Swaps in an antibody Fv against a bacterial plasmid stabilization system protein

Target sequence: MKLNFMYEIRFSGAKAKKDFKNLLKKCNSNVKRRLEDRLKKSPYLSANYSDQLSKIEKKQAYFCYPLSGSNRILYIVIEEAKTVMIFFSGNDDAEQRFLKFHGKKKVNL

Starting heavy and light chains, each numbered sequentially: VH: QVQLVQSGAEVKKPGSSVKVSCKASGYNFLYFEMHWVRQAPGQGLEWIGYISPADGETEYNQKFKDKATITADESTNTAYMELSSLRSEDTAVYYCAREGEGLAYWGQGTLVTVSS VL: DIQMTQSPSTLSASVGDRVTITCSASSSSYWFHWYQQKPGKAPKLLIYTVSNLESGVPARFSGSGSGTEFTLTISSLQPDDFATYYCHQRYNGLNTFGQGTKVEVK

The predicted pose of the binder on its target:
Amino acid sequence: MKLNFMYEIRFSGAKAKKDFKNLLKKCNSNVKRRLEDRLKKSPYLSANYSDQLSKIEKKQAYFCYPLSGSNRILYIVIEEAKTVMIFFSGNDDAEQRFLKFHGKKKVNL
Amino acid sequence: QVQLVQSGAEVKKPGSSVKVSCKASGYNFLYFEMHWVRQAPGQGLEWIGYISPADGETEYNQKFKDKATITADESTNTAYMELSSLRSEDTAVYYCAREGEGLAYWGQGTLVTVSS
Amino acid sequence: DIQMTQSPSTLSASVGDRVTITCSASSSSYWFHWYQQKPGKAPKLLIYTVSNLESGVPARFSGSGSGTEFTLTISSLQPDDFATYYCHQRYNGLNTFGQGTKVEVK
């Protein structure tokens, strides 16, 4: 038997939280349960997204959990706090705007 | 290297309010919850609530829901707890503590004394 | 809110004794921790997430849990271990401490 460590979900700011909740309104209960299980129990199993975001920002890994309709959730894992911090939720178009607006230096994680 | 430094002791009259500060250093303030815990003289530990500084989310012990207000100021790496409508039974040492896996880092405590 | 019953409230022991402190919780959450506190000092984390020893804590301290029952064990009590011990559980963001166990000289 192994004890399962669980993570808590937090957000990089109020907008990230609002966008995540709005995205979840479009999800059925099975999708929500699988997402919550991934983030709270096994967050490192999601795709490593660091190379897509920035090669200059190699200090920590960024993860992507894909959803339907090109939607995705981008997050980091703060292991010292057992926390998954979501910093983006949305589709591919919204992500491109997020990256252009914030630039590599303005992704504050 | 992680440090939590609290404001000094307070002596207050019943019915007044007090705001205790907890200045954090040595880590990324936005990454960790800050908890508040009280201990009345000769008594055990009582959890009051926490704040997640990144998004401002708070959670409170139901007992303190109308007594305590927890806030954070990212620009100064400082968490605050305000206690309202003070009564003599609110006399206690109030601690801030950073949550990670358990409360590993504690402030030195702030004694709040409420007396007529 | 989480209910927590810690026992015993007071325990008299001698150096070398095996000491066991128990908490009964209303939840089986793994976010369960043990703290030591000495007079005039802030609590010190001993055991986190049921059974993990915090850095710098002597190996004579151990934690375990099954269902809603959690235990702290000191295998051979030392003079530095006379103190008050608290359990703490987190469940759905709500946190509760046990009422404490004072371990004092017999």

All structures and outcomes here are computed predictions, not laboratory measurements.

After heavy-chain S52F/G100A, is the antibody predicted to bind more or less avidly? Less avidly, so the starting design remains the running best. S52 in CDR-H2 grazes target R10, and G100 in CDR-H3 grazes target E80 and A81. Both swaps add bulk, but the variant has no reliable pose, and neither can be blamed individually.

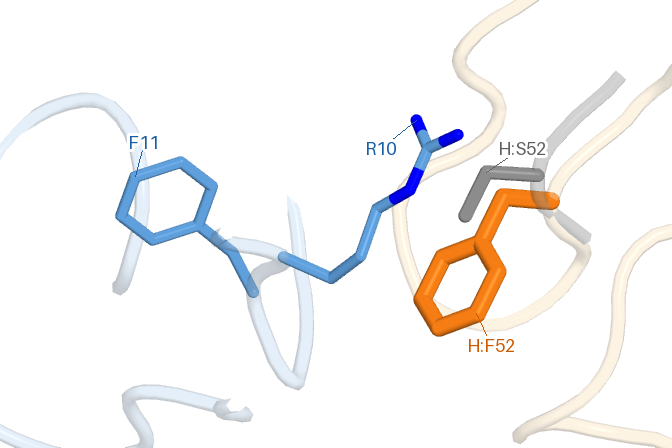
Heavy-chain S52F near target R10 and F11, with the old side chain gray, the new one orange and target residues blue. In every panel, a dashed line is a polar contact in that particular model; some don't hold up in repeat predictions, and the text doesn't count them.

Might heavy-chain F32R/E101I be expected to bind more poorly? Yes, poorer binding is expected. F32 in CDR-H1 rests against target E80 and A81, and E101 in CDR-H3 against target K82. Giving up an aromatic ring or a polar side chain there could matter, but the variant's placement is too uncertain to tell.

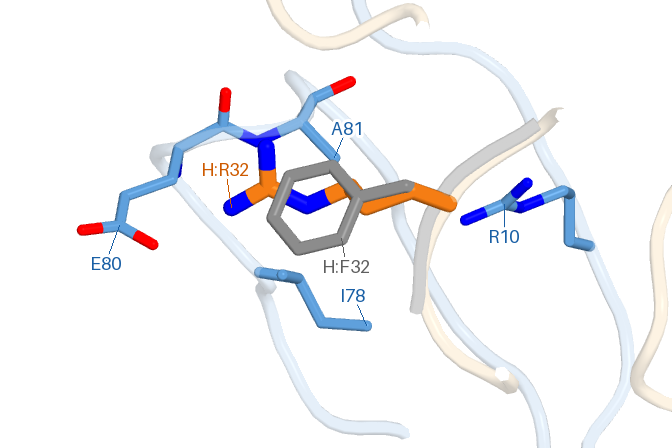
Heavy-chain F32R, overlaid on the earlier pose, with target R10, I78, E80 and A81.

What is the impact of heavy-chain G100R with light-chain Y30R? Predicted binding strength decreases. Long, positive side chains replace the glycine beside target E80 and the CDR-L1 tyrosine that lies against target N4. Crowding is a possible cause, though no dependable pose emerges to show it.

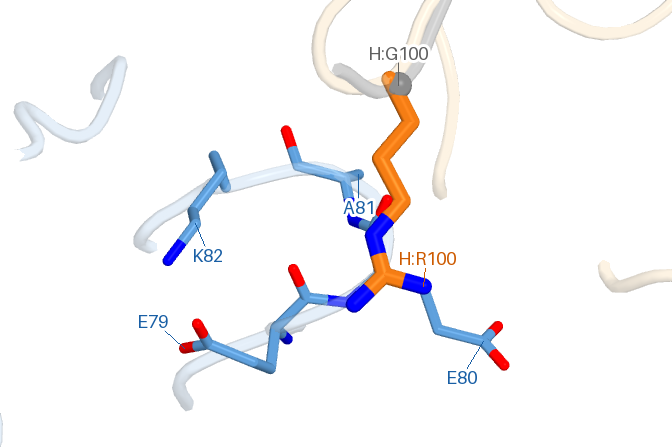
Heavy-chain G100R, overlaid on the earlier pose, with target E79, E80, A81 and K82.

Is light-chain G93N something I'd regret ordering? Probably; modelled binding gets worse. G93 in CDR-L3 has no lasting target contact and the variant cannot be placed confidently, so contacts offer no explanation. The loop may need glycine's backbone freedom.

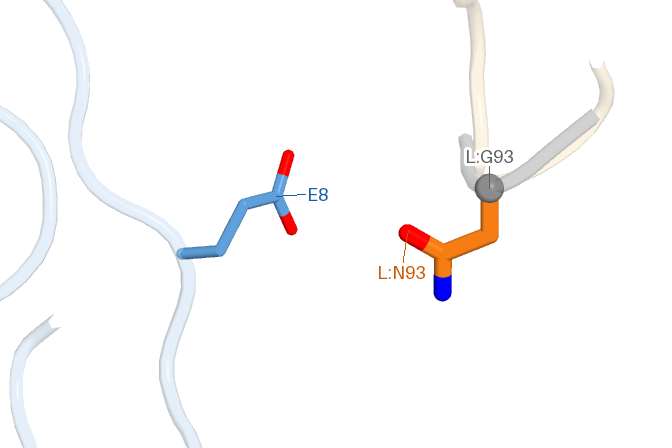
Light-chain G93N, overlaid on the earlier pose, with target E8.

Does heavy-chain S52F with light-chain Y30D make a better, worse or equivalent binder? A better one, by prediction, and it becomes the running best. Where serine only brushed target R10, phenylalanine packs against R10 and M85, and nearby heavy-chain D55 gains packing and a backbone hydrogen bond with target F11. Light-chain D30 gives up the tyrosine's contact with target N4. A ring suits the long side chains of arginine and methionine, but the swaps share the credit, especially as S52F fared poorly with another partner.

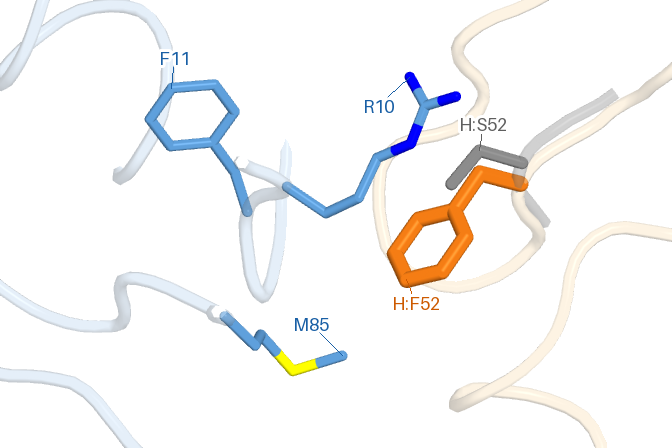
Heavy-chain S52F with target R10, F11 and M85.

Can you tell me whether heavy-chain Y31F with light-chain S28T improves or worsens binding? Neither; the prediction looks neutral, and the pair is set aside. In CDR-H1, phenylalanine keeps the packing on target I78 and M85 but loses tyrosine's packing and backbone hydrogen bond with L109. In CDR-L1, the swap trades a glancing contact with target K2 for one with N4, while light-chain V50 picks up target L3. The ring may matter more than its hydroxyl.

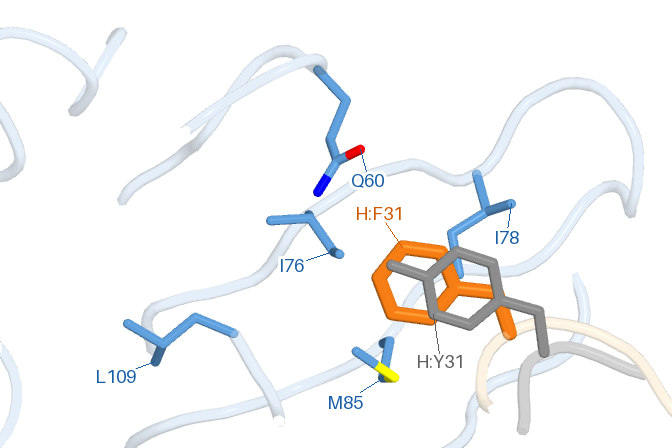
Heavy-chain Y31F with target Q60, I76, I78, M85 and L109.

After heavy-chain Y50F with light-chain D30F, is binding predicted to be more or less avid? Far less avid. Y50 in CDR-H2 packs against target R10 and hydrogen-bonds to it through a hydroxyl that phenylalanine lacks. Light-chain D30, with no steady contact, becomes bulky and hydrophobic. The lost hydroxyl is a plausible cause, but the swaps are not separated and the pose is unreliable.

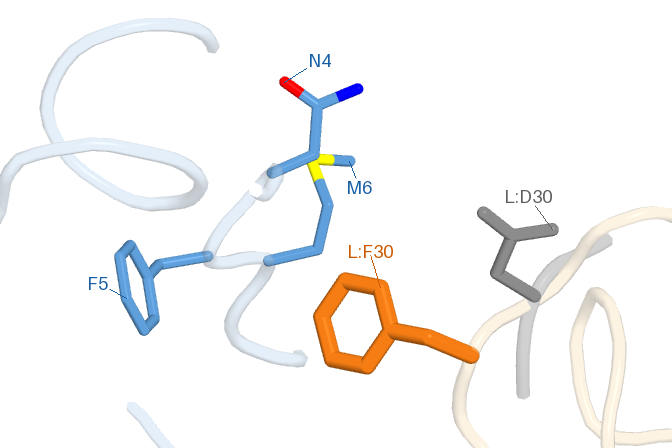
Light-chain D30F with target N4, F5 and M6.

Might heavy-chain E101Q be expected to bind more poorly? No; it should bind better, and it becomes the running best. Glutamine preserves the packing on target K82 and adds a hydrogen bond to the backbone of target E79. The amide can donate a hydrogen bond where glutamate cannot, and it removes a negative charge near acidic E79 and E80. That probably outweighs light-chain D30 now lying close to the like-charged target E8.

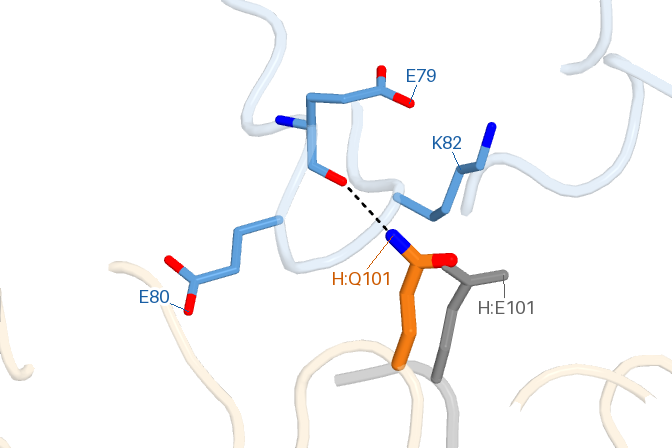
Heavy-chain E101Q with target E79, E80 and K82.

What does heavy-chain Y31R/Q101F do to binding strength? It decreases sharply in the prediction, leaving no trustworthy pose. Arginine puts a charge where Y31 meets hydrophobic target I78, M85 and L109, and phenylalanine cannot make Q101's hydrogen bond to the target E79 backbone. Either mismatch could be responsible.

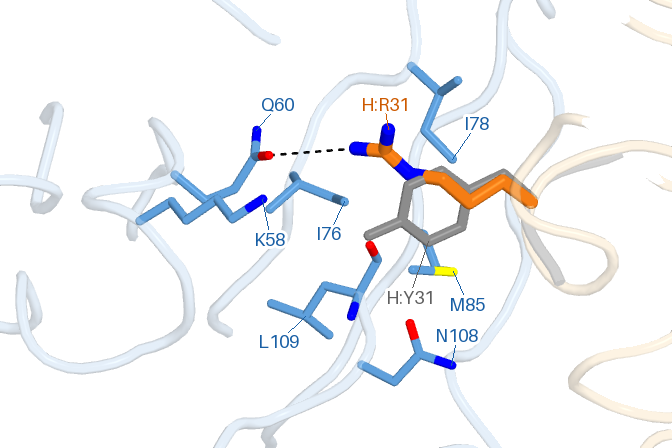
Heavy-chain Y31R with target K58, Q60, I76, I78, M85, N108 and L109.

Would I regret ordering heavy-chain G100E? Probably; computed binding gets much worse. The glycine just touches target E80 and A81, so glutamate would bring both bulk and negative charge beside an acid. Repulsion and crowding are reasonable inferences, although the variant has no credible pose.

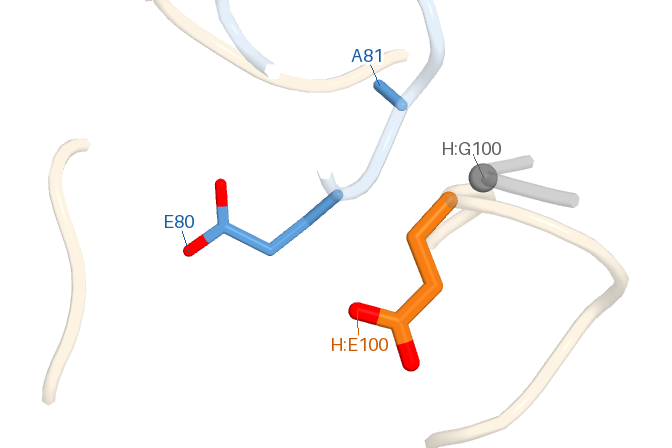
Heavy-chain G100E with target E80 and A81.

Is light-chain E54Y/R90Y a better, worse or equivalent binder? A worse one, as modelled. Position 54 in CDR-L2 has no steady contact either way. In CDR-L3, R90 forms a salt bridge with target E8 while lying near positive R10; tyrosine substitutes packing and a hydrogen bond with E8. Light-chain D30 no longer sits close to E8, but that relief apparently does not offset the lost charge pairing.

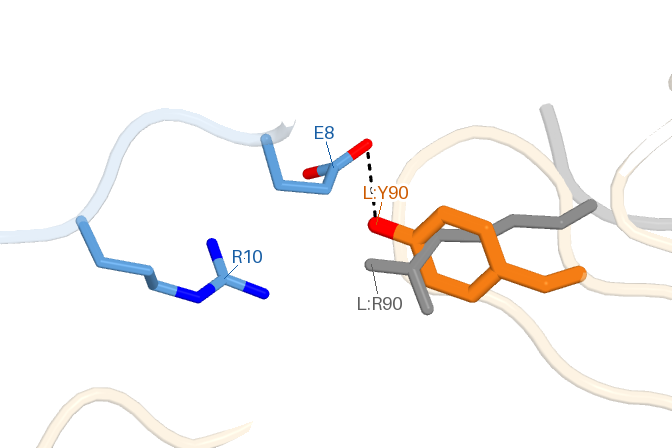
Light-chain R90Y with target E8 and R10.

Does heavy-chain E99K/G100A improve or worsen binding? It improves predicted binding greatly and becomes the running best. In CDR-H3, E99 has no steady contact, whereas lysine hydrogen-bonds to the backbone of target A81. Alanine turns glycine's light touch into packing on target E80. Heavy-chain Q101 loses its bond to target E79, and light-chain D30 is no longer close to target E8. Charge reversal near this acidic patch plausibly helps, but neither swap is tested alone, and G100A also featured in the weaker first round.

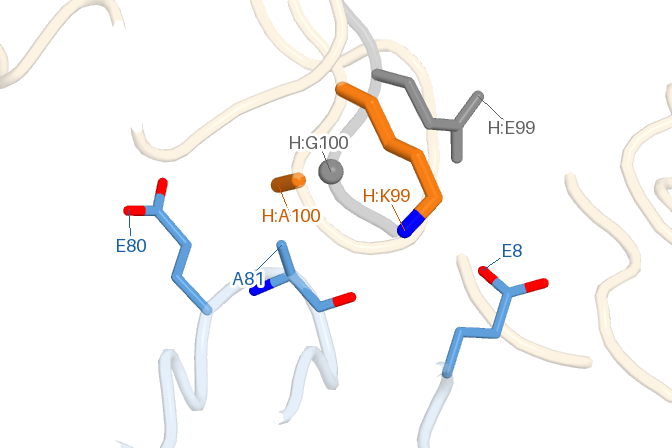
Heavy-chain E99K/G100A with target E8, E80 and A81.

After heavy-chain E33D/D55Y, does the antibody bind more or less avidly? Less avidly, the prediction suggests. In CDR-H1, the shorter acid keeps the salt bridge with target R10 and stays near like-charged E8. In CDR-H2, tyrosine extends aspartate's contact with target G13 to F11, A14 and K17, and light-chain W31 gains packing on target E8. However, heavy-chain Y50 loses its hydrogen bond to R10, which may cost more than the added packing repays.

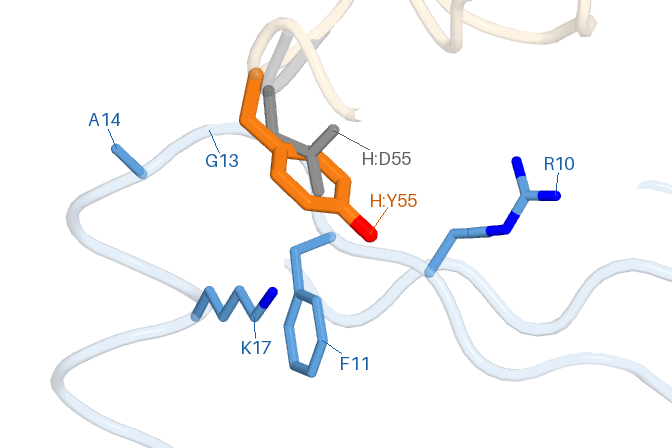
Heavy-chain D55Y with target R10, F11, G13, A14 and K17.

Might heavy-chain F32Y be expected to bind more poorly? No; binding should be similar, and the running best stands. Both rings pack against target I78, E80 and A81. Tyrosine adds a hydrogen bond to E80, perhaps worth little because water can satisfy the same groups.

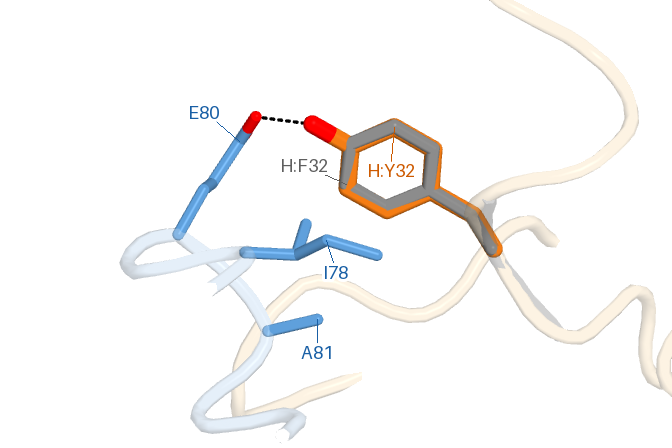
Heavy-chain F32Y with target I78, E80 and A81.

What is the impact of light-chain R90Y on its own? Predicted binding strength decreases. Tyrosine packs against target E8 and hydrogen-bonds to target R10, removing the like-charge pairing with R10 but also the salt bridge with E8. With the swap isolated, that salt bridge looks worth more than the neutral contacts replacing it.

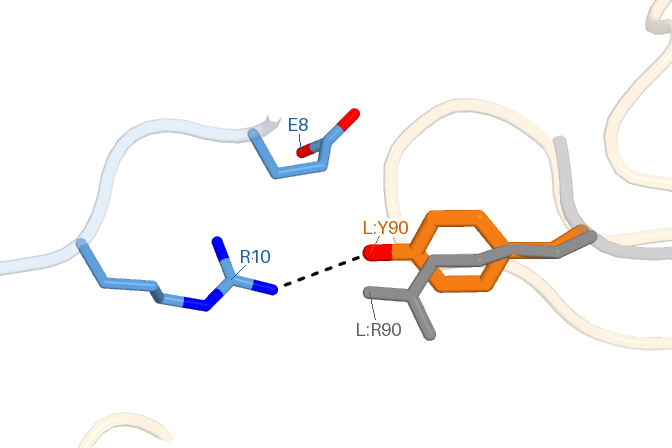
Light-chain R90Y with target E8 and R10.

Is heavy-chain N28H something I'd regret ordering? Not really; predicted binding is about unchanged, and the swap is not kept. Asparagine in CDR-H1 makes no steady contact, while histidine packs against target N108 and hydrogen-bonds to it and to the L109 backbone. These contacts bring no evident gain, possibly because the target's tail is flexible.

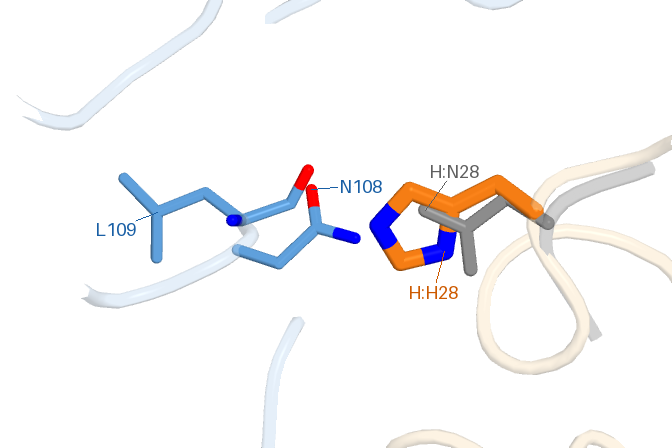
Heavy-chain N28H with target N108 and L109.

The overall best carries heavy-chain S52F/E99K/G100A/E101Q and light-chain Y30D. It has a confidently modelled interface and is predicted to bind far better than the start.

Its sequences are: VH: QVQLVQSGAEVKKPGSSVKVSCKASGYNFLYFEMHWVRQAPGQGLEWIGYIFPADGETEYNQKFKDKATITADESTNTAYMELSSLRSEDTAVYYCARKAQGLAYWGQGTLVTVSS VL: DIQMTQSPSTLSASVGDRVTITCSASSSSDWFHWYQQKPGKAPKLLIYTVSNLESGVPARFSGSGSGTEFTLTISSLQPDDFATYYCHQRYNGLNTFGQGTKVEVK

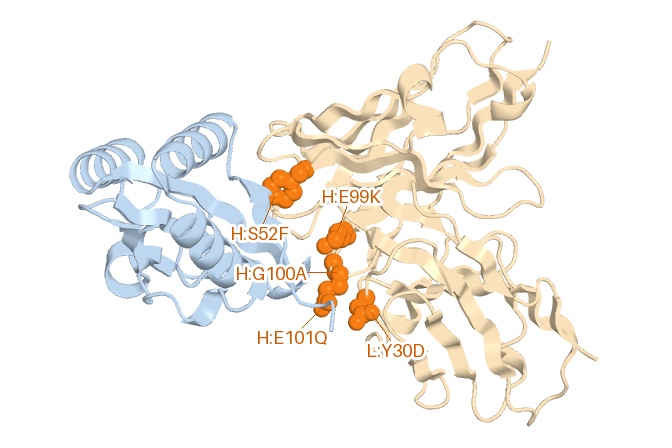
The whole final complex, with the target pale blue, the binder pale orange and side chains that differ from the start as orange spheres.

Against this target, the predictions favor aromatic rings at heavy-chain 31, over hydrophobic target I76, I78, M85 and L109, and at heavy-chain 32, beside target I78, E80 and A81. Tyrosine or phenylalanine appears acceptable at either. Around target R10, they favor keeping heavy-chain E33's salt bridge, Y50's hydrogen bond and F52's packing. Target E8 is best met by positive light-chain R90, while heavy-chain E57 pairs with target K17 and light-chain W31 rests on target M6 and K82.

Facing target E79 to K82, the predictions favor a CDR-H3 with positive R98 and K99, small A100 and neutral, polar Q101. They disfavor heavy-chain G100E and light-chain G93N and R90Y, each tested alone. Evidence from paired swaps also cautions against arginine at heavy-chain 31, 32 or 100, hydrophobic residues at heavy-chain 101, and losing the hydroxyl of heavy-chain Y50. Extra contacts at the edge of the site do not by themselves improve predicted binding.